Antibody Fv design against a Diaporthe small secreted protein

The target is a small secreted protein from the fungus Diaporthe, or possibly one domain of it. Its binding site spans strands, loops and short helical stretches, mixing aromatic side chains with polar and charged ones.

Target sequence: MKPTSTVLTAALGAASVAQAVTNTTFGFGHGVANYTDGHADNALWVNGEDACDYIYLGVFLETMCDFRGGWFEAPDGSWYQFTGCGTGIGNFCLHNEDHTLISCPTWSRYPHVGDGCSNEHGDYFVDRYFIF

Starting Fv: VH: EVQLVESGGGLVQPGGSLRLSCAASEFSVDDYPISWVRQAPGKGLEWVSVIEPGGNTRYADSVKGRFTISRDSSKNTLYLQMNSLRAEDTAVYYCARAKKLGSLAYWGQGTLVTVSS VL: DIQMTQPPSPLFASVGDRVTITCRASQSVSKLLAWYQQKPGKAPKLLIYKASSLDSGVPSRFSGSGSETEFTLTISSLQPDDFATYYCQQLYSFPYTFGQGTKVEIK

Predicted starting complex, target first:
């Protein structure tokens, strides 16, 4: 868990060059690396890119909307915001920086969508729960 | 033109309650984050509360447990229920709507709340 | 809570001056910082969002810069209409705190 914030910072910096002007969709799930406290990192990545390069969004889904106000910067420099954390499937939604609704998806589980991932802190994998 | 009009301010004794209203026009109160921001006389701006699309609410620590933000979609109106009022809650209360990245581009004229014995 | 610190008020300036107002965050707020102008008896007006982006209709003499913990609002050539109080606000983490304000007064 703790190394993930370093990875996210580096990825966000590099990813600002990605230039995704397309209809971007996102995978959301958990990165599982230092499973020291029984929790996995909330992970977000651009669909079609390597899920190993996920953006860290805190530890607990129910409080992720408190983590940075639910905001994140996508690799292309665009900003998005989660709403409805912990309020149930269909109420967990993503908005763009103009507050326009992107989607409120249902459960879409795919284990090990990121497999064989590694960074300077160790090995990890990524499970998906939602597609946005 | 996007408009926000606050009402319901007035004089109230400590420990009392007051409900502020913010009538919105030219947008739905369900579609944007809308905040209450207050300003004590001669002082700076203080963020109080926000209600987000989807219904999530957040509060400054100074008002948590005493104030409740809500909205009524049929009246296109935002509310701030203020309970257990204290002298330090005396302020002009603004409602404000986000435009980009939570930045507050549209403001009402404010309504004055005075909490005094 | 993230504390937002602005220089002490007032800041004295003359028409035509280049005015800079600093805002410092107690921890990183990335680029999620807004600047507001407020005149007495009026509601605040948004000037800058995302640290450096001008809101529509804001004169080009206003600019913003910075990221993380240090931010600056610049007025390139102060006009009579610019004597006001200026607030920064972070929008990164609850609570969405404002700076205490910096009043720009005539010298």
């Amino acid at each position: 868990m703790k190394p993930t914030s370093t990875v996210l910072t580096a990825a966000l910096g590099a990813a600002s060059v990605a230039q995704a002007v397309t209809n971007t969709t996102f995978g959301f799930g958990h990165g599982v690396a230092n499973y020291t406290d029984g929790h996995a990192d909330n992970a977000l990545w651009v669909n079609g890119e390597d899920a190993c390069d996920y953006i860290y969004l805190g530890v607990f889904l129910e409080t992720m909307c408190d983590f940075r106000g639910g905001w994140f910067e996508a690799p292309d420099g665009s900003w998005y915001q989660f709403t409805g954390c912990g309020t149930g499937i269909g109420n967990f939604c993503l908005h763009n920086e103009d507050h326009t609704l992107i989607s409120c998806p249902t459960w879409s589980r795919y284990p090990h969508v990121g497999d064989g991932c590694s960074n300077e802190h160790g090995d990890y994998f990524v499970d998906r729960y939602f597609i946005f | 033109e996007v408009q926000l009009v606050e009402s319901g301010g007035g004089l109230v004794q400590p420990g009392g309650s007051l409900r502020l209203s913010c009538a919105a026009s030219e947008f739905s109160v369900d579609d944007y984050p809308i905040s209450w921001v207050r300003q004590a006389p001669g002082k700076g701006l203080e963020w109080v509360s926000v209600i987000e699309p989807g219904g999530n609410t957040r509060y400054a620590d100074s008002v948590k447990g005493r104030f409740t933000i809500s909205r009524d979609s049929s009246k296109n109106t935002l509310y701030l229920q203020m309970n257990s009022l204290r002298a330090e809650d005396t302020a002009v209360y603004y409602c404000a709507r986000a435009k980009k990245l939570g930045s507050l581009a549209y403001w009402g004229q404010g309504t004055l709340v005075t909490v005094s014995s | 809570d993230i504390q937002m610190t602005q220089p002490p008020s007032p800041l004295f300036a003359s028409v035509g001056d280049r005015v800079t107002i600093t805002c410092r965050a107690s921890q990183s707020v990335s680029k999620l910082l807004a600047w507001y102008q407020q005149k007495p008896g009026k509601a605040p007006k948004l000037l800058i969002y995302k640290a450096s982006s001008l809101d529509s209709g804001v004169p080009s003499r206003f600019s913003g810069s910075g990221s993380e913990t240090e931010f600056t609002l610049t007025i390139s050539s102060l006009q009579p209409d610019d004597f006001a109080t200026y607030y920064c606000q972070q929008l990164y983490s609850f609570p969405y705190t404002f700076g205490q304000g910096t009043k720009v007064e005539i010298k």

Every effect on binding described here, like every structure, is computed rather than measured. Binder residues are marked VH or VL, and numbering is sequential along each chain.

Mutant 1. VH R58G removes a CDR-H2 arginine that forms a salt bridge with target Asp66. By the model, the mutant is about as likely to bind as the starting design, which is retained. Glycine makes no lasting contact, so the salt bridge seems to bring little net benefit.

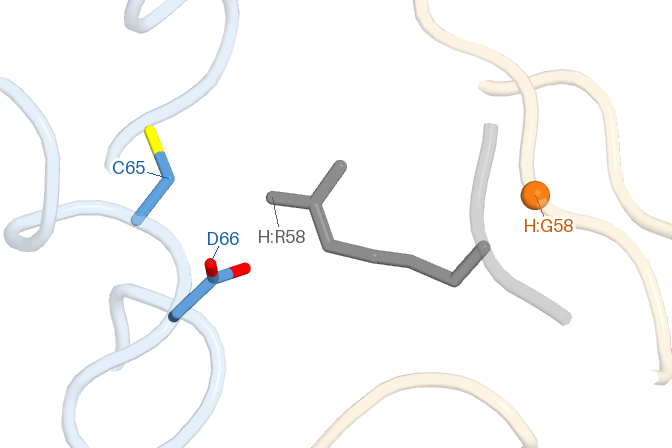
VH R58G near target Cys65 and Asp66, with the old side chain in gray, the new in orange and the target in blue. These views use one predicted model apiece and draw its polar contacts as dashes; the discussion ignores those that don't recur across predictions.

Mutant 2. VH R58L replaces the same arginine, while VL Y92E replaces a CDR-L3 tyrosine that rests against target Arg68, hydrogen-bonds to it and shares a backbone hydrogen bond with target Gly69. The pair is expected to give a weaker binder than the start. No reliable complex emerges, and neither substitution can be blamed alone.

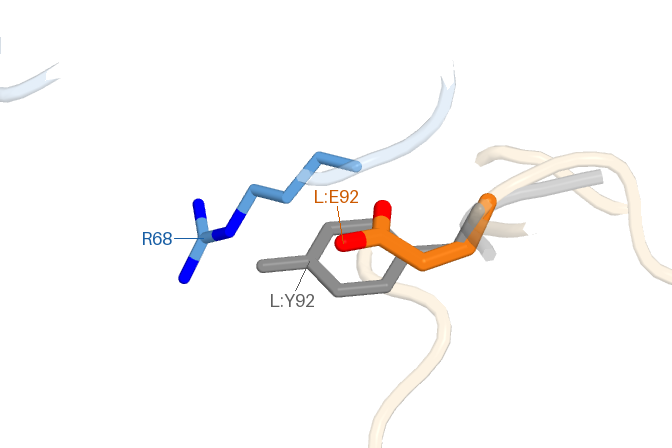
VL Y92E beside target Arg68.

Mutant 3. VH Y32G removes a CDR-H1 ring that lies against target His99. The predicted chance of binding hardly moves, and the start remains the best design so far. Glycine only grazes His99, suggesting that the ring is dispensable here.

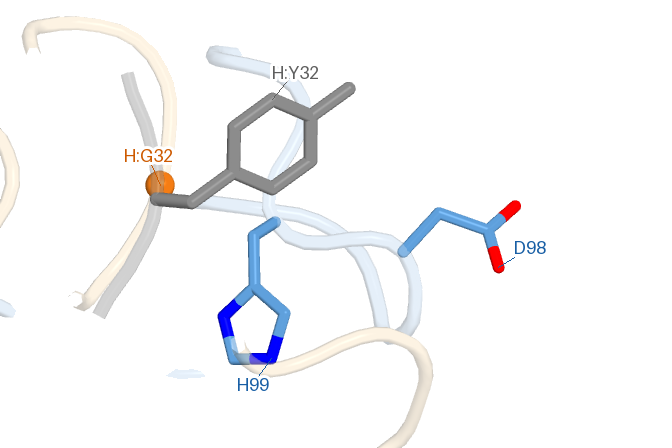
VH Y32G with target Asp98 and His99.

Mutant 4. VH P53T changes a CDR-H2 proline touching target His95, and VL K50M changes a CDR-L2 lysine that brushes target Trp79 and Glu97. Expected binding matches the start's, roughly, and neither is kept. Threonine maintains the His95 contact and methionine still skims Trp79, which may explain the tolerance.

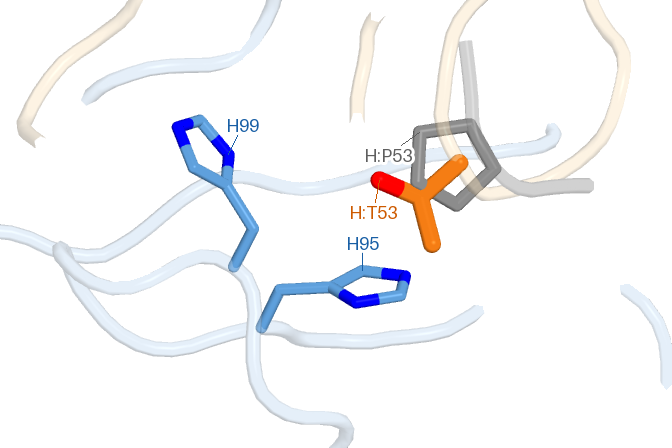
VH P53T with target His95 and His99.

Mutant 5. VL K50F puts an aromatic ring in place of the lysine at the fringe of target Trp79 and Glu97. The model finds this mutant less likely to bind than the start and cannot place it with confidence. A rigid ring may fit poorly where flexible lysine and methionine are accepted.

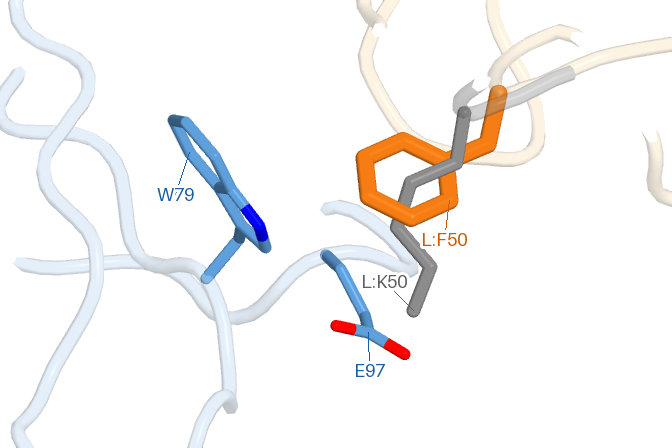
VL K50F near target Trp79 and Glu97.

Mutant 6. VL K50T exchanges that same lightly contacting lysine for a short, branched residue. A weaker binder than the start is expected, and its placement is uncertain. The slight original contacts do not explain this, although the variants together hint that a long, unbranched side chain matters more than charge.

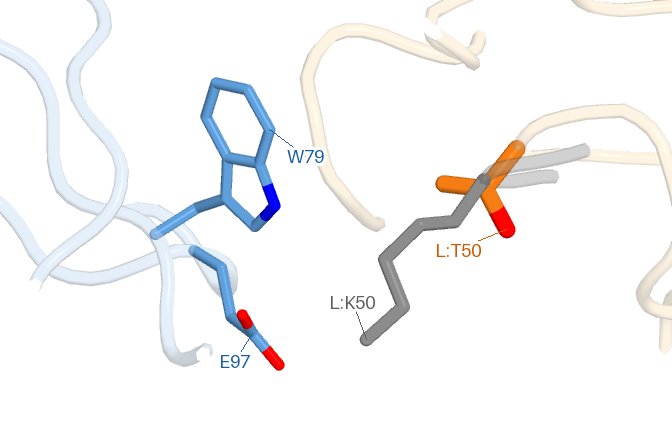
VL K50T near target Trp79 and Glu97.

Mutant 7. VH L101M alters a CDR-H3 leucine that nestles against target Trp71, Trp79 and Glu97, with a backbone-to-backbone hydrogen bond to Glu97. This mutant is more likely to bind, by the model, and becomes the best design so far. Methionine preserves those contacts. Elsewhere, VL Lys50 gains a salt bridge to target Glu97, while VH Tyr32 loses its packing against target His99. The flexible, sulfur-containing chain plausibly follows the tryptophan rings better than branched leucine.

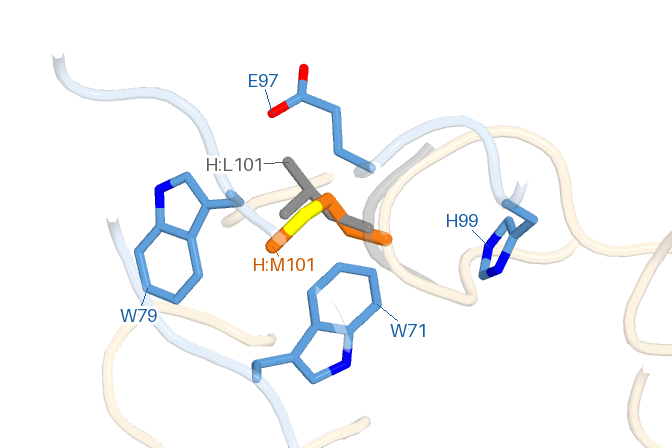
VH L101M among target Trp71, Trp79, Glu97 and His99.

Mutant 8. On the design carrying VH Met101, VL Y96D replaces a CDR-L3 tyrosine that only just reaches target Gln81. The result is expected to be a far weaker binder. There is no dependable structure to inspect, but the tyrosine may support neighboring loops, or a charge may be costly to bury there.

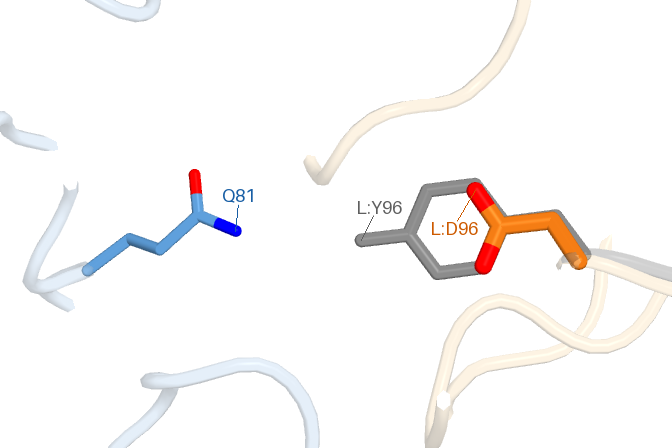
VL Y96D beside target Gln81.

Mutant 9. VH P33S swaps a CDR-H1 proline lying against target His99 for a small polar residue. Binding is far less likely, by the model, than for the best design so far. The complex is left undefined; serine may supply neither proline's nonpolar surface nor its backbone restraint.

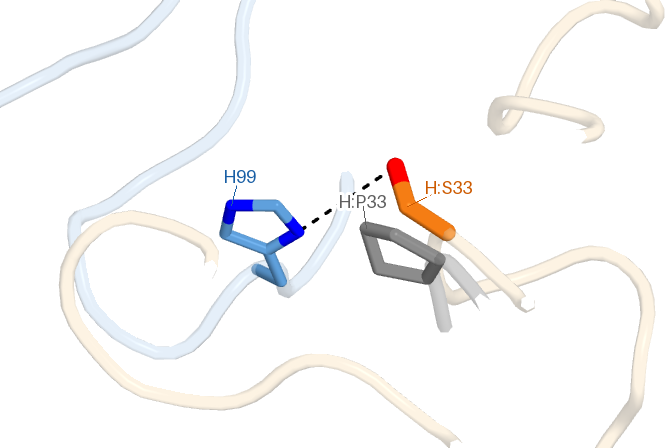
VH P33S beside target His99.

Mutant 10. VH P33L and VH R58N together replace the proline against target His99 and the arginine paired with target Asp66. Compared with the best design so far, a much weaker binder is expected. No convincing arrangement is found, and this mutant alone cannot separate the two effects.

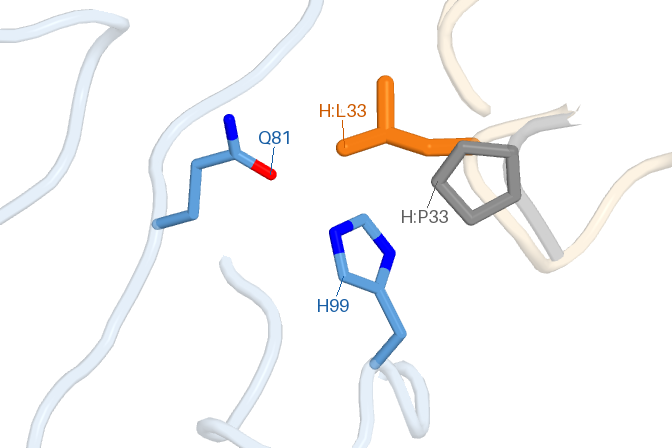
VH P33L with target Gln81 and His99.

Mutant 11. VH P33L now changes only the proline against target His99. The model makes it far less likely to bind than the best design so far, again without a settled placement. This substitution is therefore enough to account for a loss like that of mutant 10. Since both serine and leucine fare badly, proline's compact, rigid ring probably matters more than hydrophobicity alone.

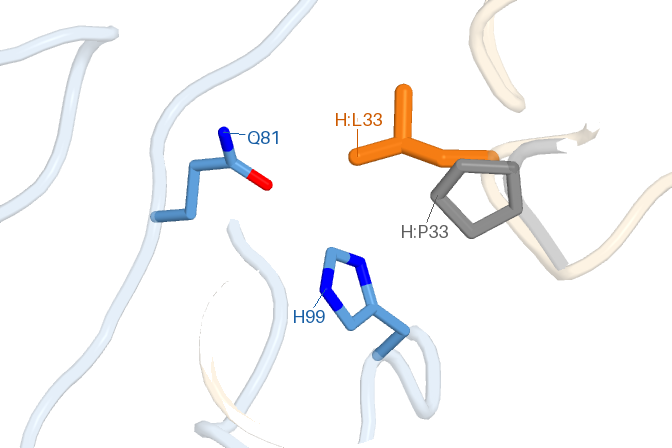
The single substitution VH P33L with target Gln81 and His99.

Mutant 12. VL Y92K replaces the tyrosine that leans on target Arg68 and bonds through its backbone to target Gly69. It is expected to be a weaker binder than the best design so far. Its contacts cannot be read reliably. Lysine might repel Arg68, but glutamate also appears in an unfavorable pair in mutant 2, so loss of the ring could be the common cause.

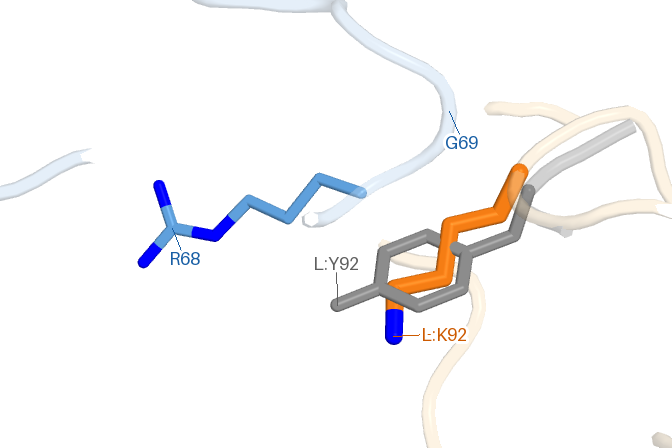
VL Y92K near target Arg68 and Gly69.

Mutant 13. VH R58Y replaces the arginine bridging to target Asp66, and VH G102S replaces a CDR-H3 glycine whose backbone hydrogen-bonds to target His99. The model rates binding as more likely, and both join VH Met101 in the best design so far. Tyrosine now hydrogen-bonds to target Asp66, and serine to target Trp71. VH Tyr32 returns to target His99, VH Glu52 bonds to target Gln81, and VH Pro53 meets target Thr83. In exchange, VH Ala98 loses its packing with target His99, VL Leu32 its packing with target Trp71, and VL Tyr92 its backbone bond to target Gly69. The interface appears to resettle broadly, and neither substitution can take sole credit.

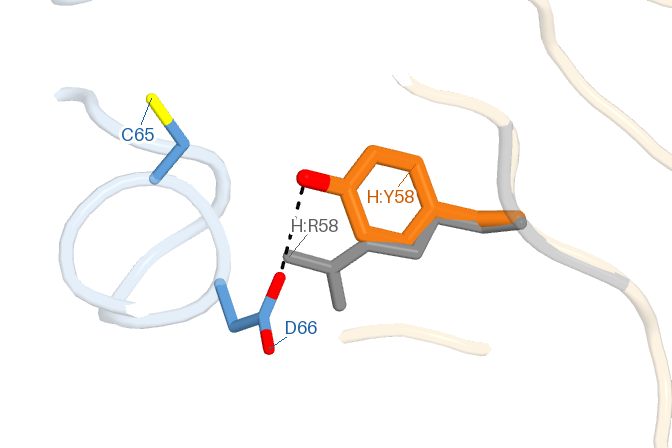
VH R58Y near target Cys65 and Asp66, with the old binder superimposed on the new pose.

Mutant 14. VH P53I puts a larger hydrophobic residue in place of the proline now resting on target Thr83. A stronger binder is expected, making this the best design so far. Isoleucine spans target Thr83, His95 and His99, and the backbone of neighboring VH Gly54 gains a hydrogen bond to target Asn91. It probably fills space that proline leaves open. The smaller threonine shows no such gain in mutant 4, though in a different background.

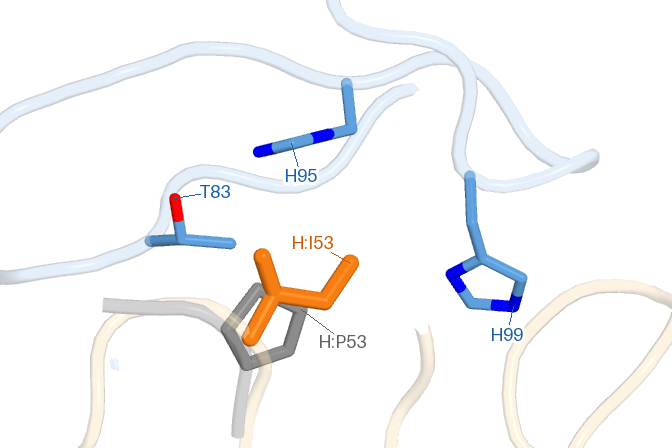
VH P53I with target Thr83, His95 and His99.

Mutant 15. VH N56D changes a CDR-H2 asparagine that hydrogen-bonds to the backbone of target Gly84 and Cys85, while VH M101L restores leucine against target Trp71, Trp79 and Glu97. By the model, this mutant is less likely to bind than the best design so far. Aspartate bonds to the backbone of target Cys85 and Gly86 instead, and leucine keeps methionine's contacts. VL Leu32 reaches target Arg68, but hydrogen bonds from VH Gly54 to target Asn91 and VL Tyr92 to target Arg68 disappear. Mutant 7 suggests that leucine contributes to the loss; aspartate's share is unknown.

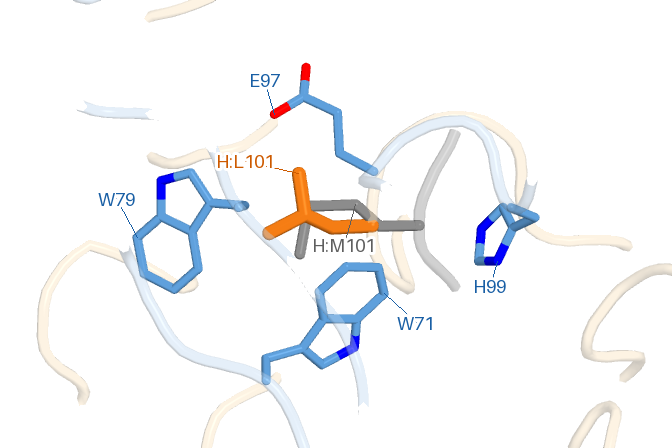
VH M101L among target Trp71, Trp79, Glu97 and His99.

Mutant 16. VH M101Q sets a polar side chain of similar length where methionine meets target Trp71, Trp79 and Glu97. It is expected to be a far weaker binder than the best design so far. Glutamine retains the backbone bonds to target Glu97 and His99 but packs only against Trp71, and VH Gly54 and VH Asn56 lose their hydrogen bonds to the target. An amide probably suits this aromatic patch less well than either methionine or leucine.

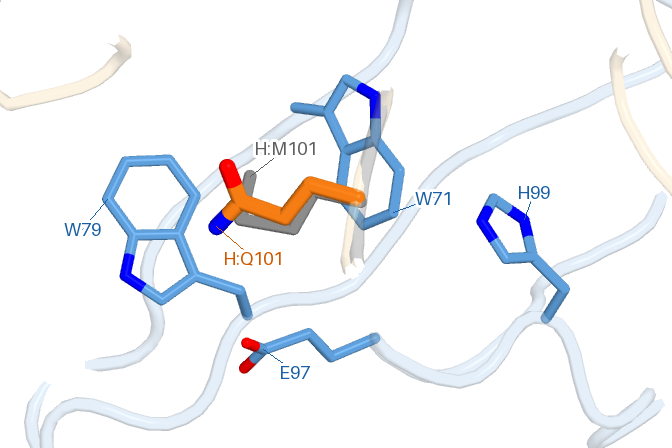
VH M101Q among target Trp71, Trp79, Glu97 and His99.

The best design overall is mutant 14, carrying VH P53I, R58Y, L101M and G102S with VL unchanged. By the model it is far more likely to bind than the start, although confidence in its interface is moderate.

Final Fv: VH: EVQLVESGGGLVQPGGSLRLSCAASEFSVDDYPISWVRQAPGKGLEWVSVIEIGGNTYYADSVKGRFTISRDSSKNTLYLQMNSLRAEDTAVYYCARAKKMSSLAYWGQGTLVTVSS VL: DIQMTQPPSPLFASVGDRVTITCRASQSVSKLLAWYQQKPGKAPKLLIYKASSLDSGVPSRFSGSGSETEFTLTISSLQPDDFATYYCQQLYSFPYTFGQGTKVEIK

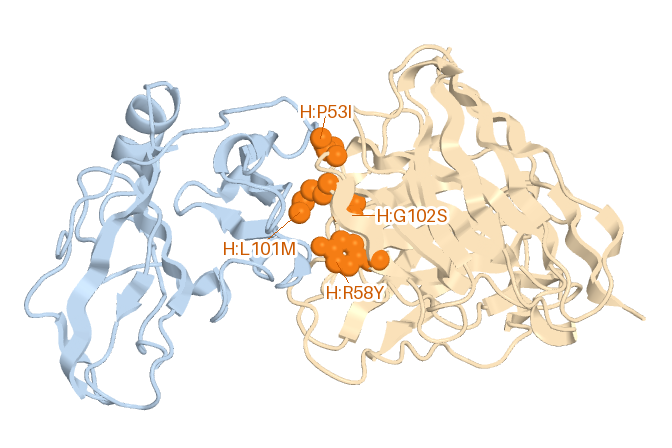
The final complex, with the target pale blue, the binder pale orange and side chains that differ from the start as orange spheres.

Against this target, the predictions favor a flexible hydrophobic residue, VH Met101, on target Trp71 and Trp79, with its backbone bonded to target Glu97 and His99. They also favor rigid VH Pro33 against target His99 and bulky, nonpolar VH Ile53 across target Thr83, His95 and His99.

Polar contacts surround this core. VH Tyr58 and VH Ser102, favored as a pair, hydrogen-bond to target Asp66 and Trp71 respectively, while VH Asn56 holds the target backbone at Gly84 and Cys85. Lysines meet the target's acids: VH Lys100 at Glu97 and Asp98, VL Lys31 at Glu73, and VL Lys50 at Glu97. The predictions argue against replacing VH Pro33, putting a polar amide at VH 101, exchanging VL Tyr92 or VL Tyr96 for a charged residue, or placing a ring or short branched chain at VL 50. Even residues that scarcely touch the target can be worth keeping.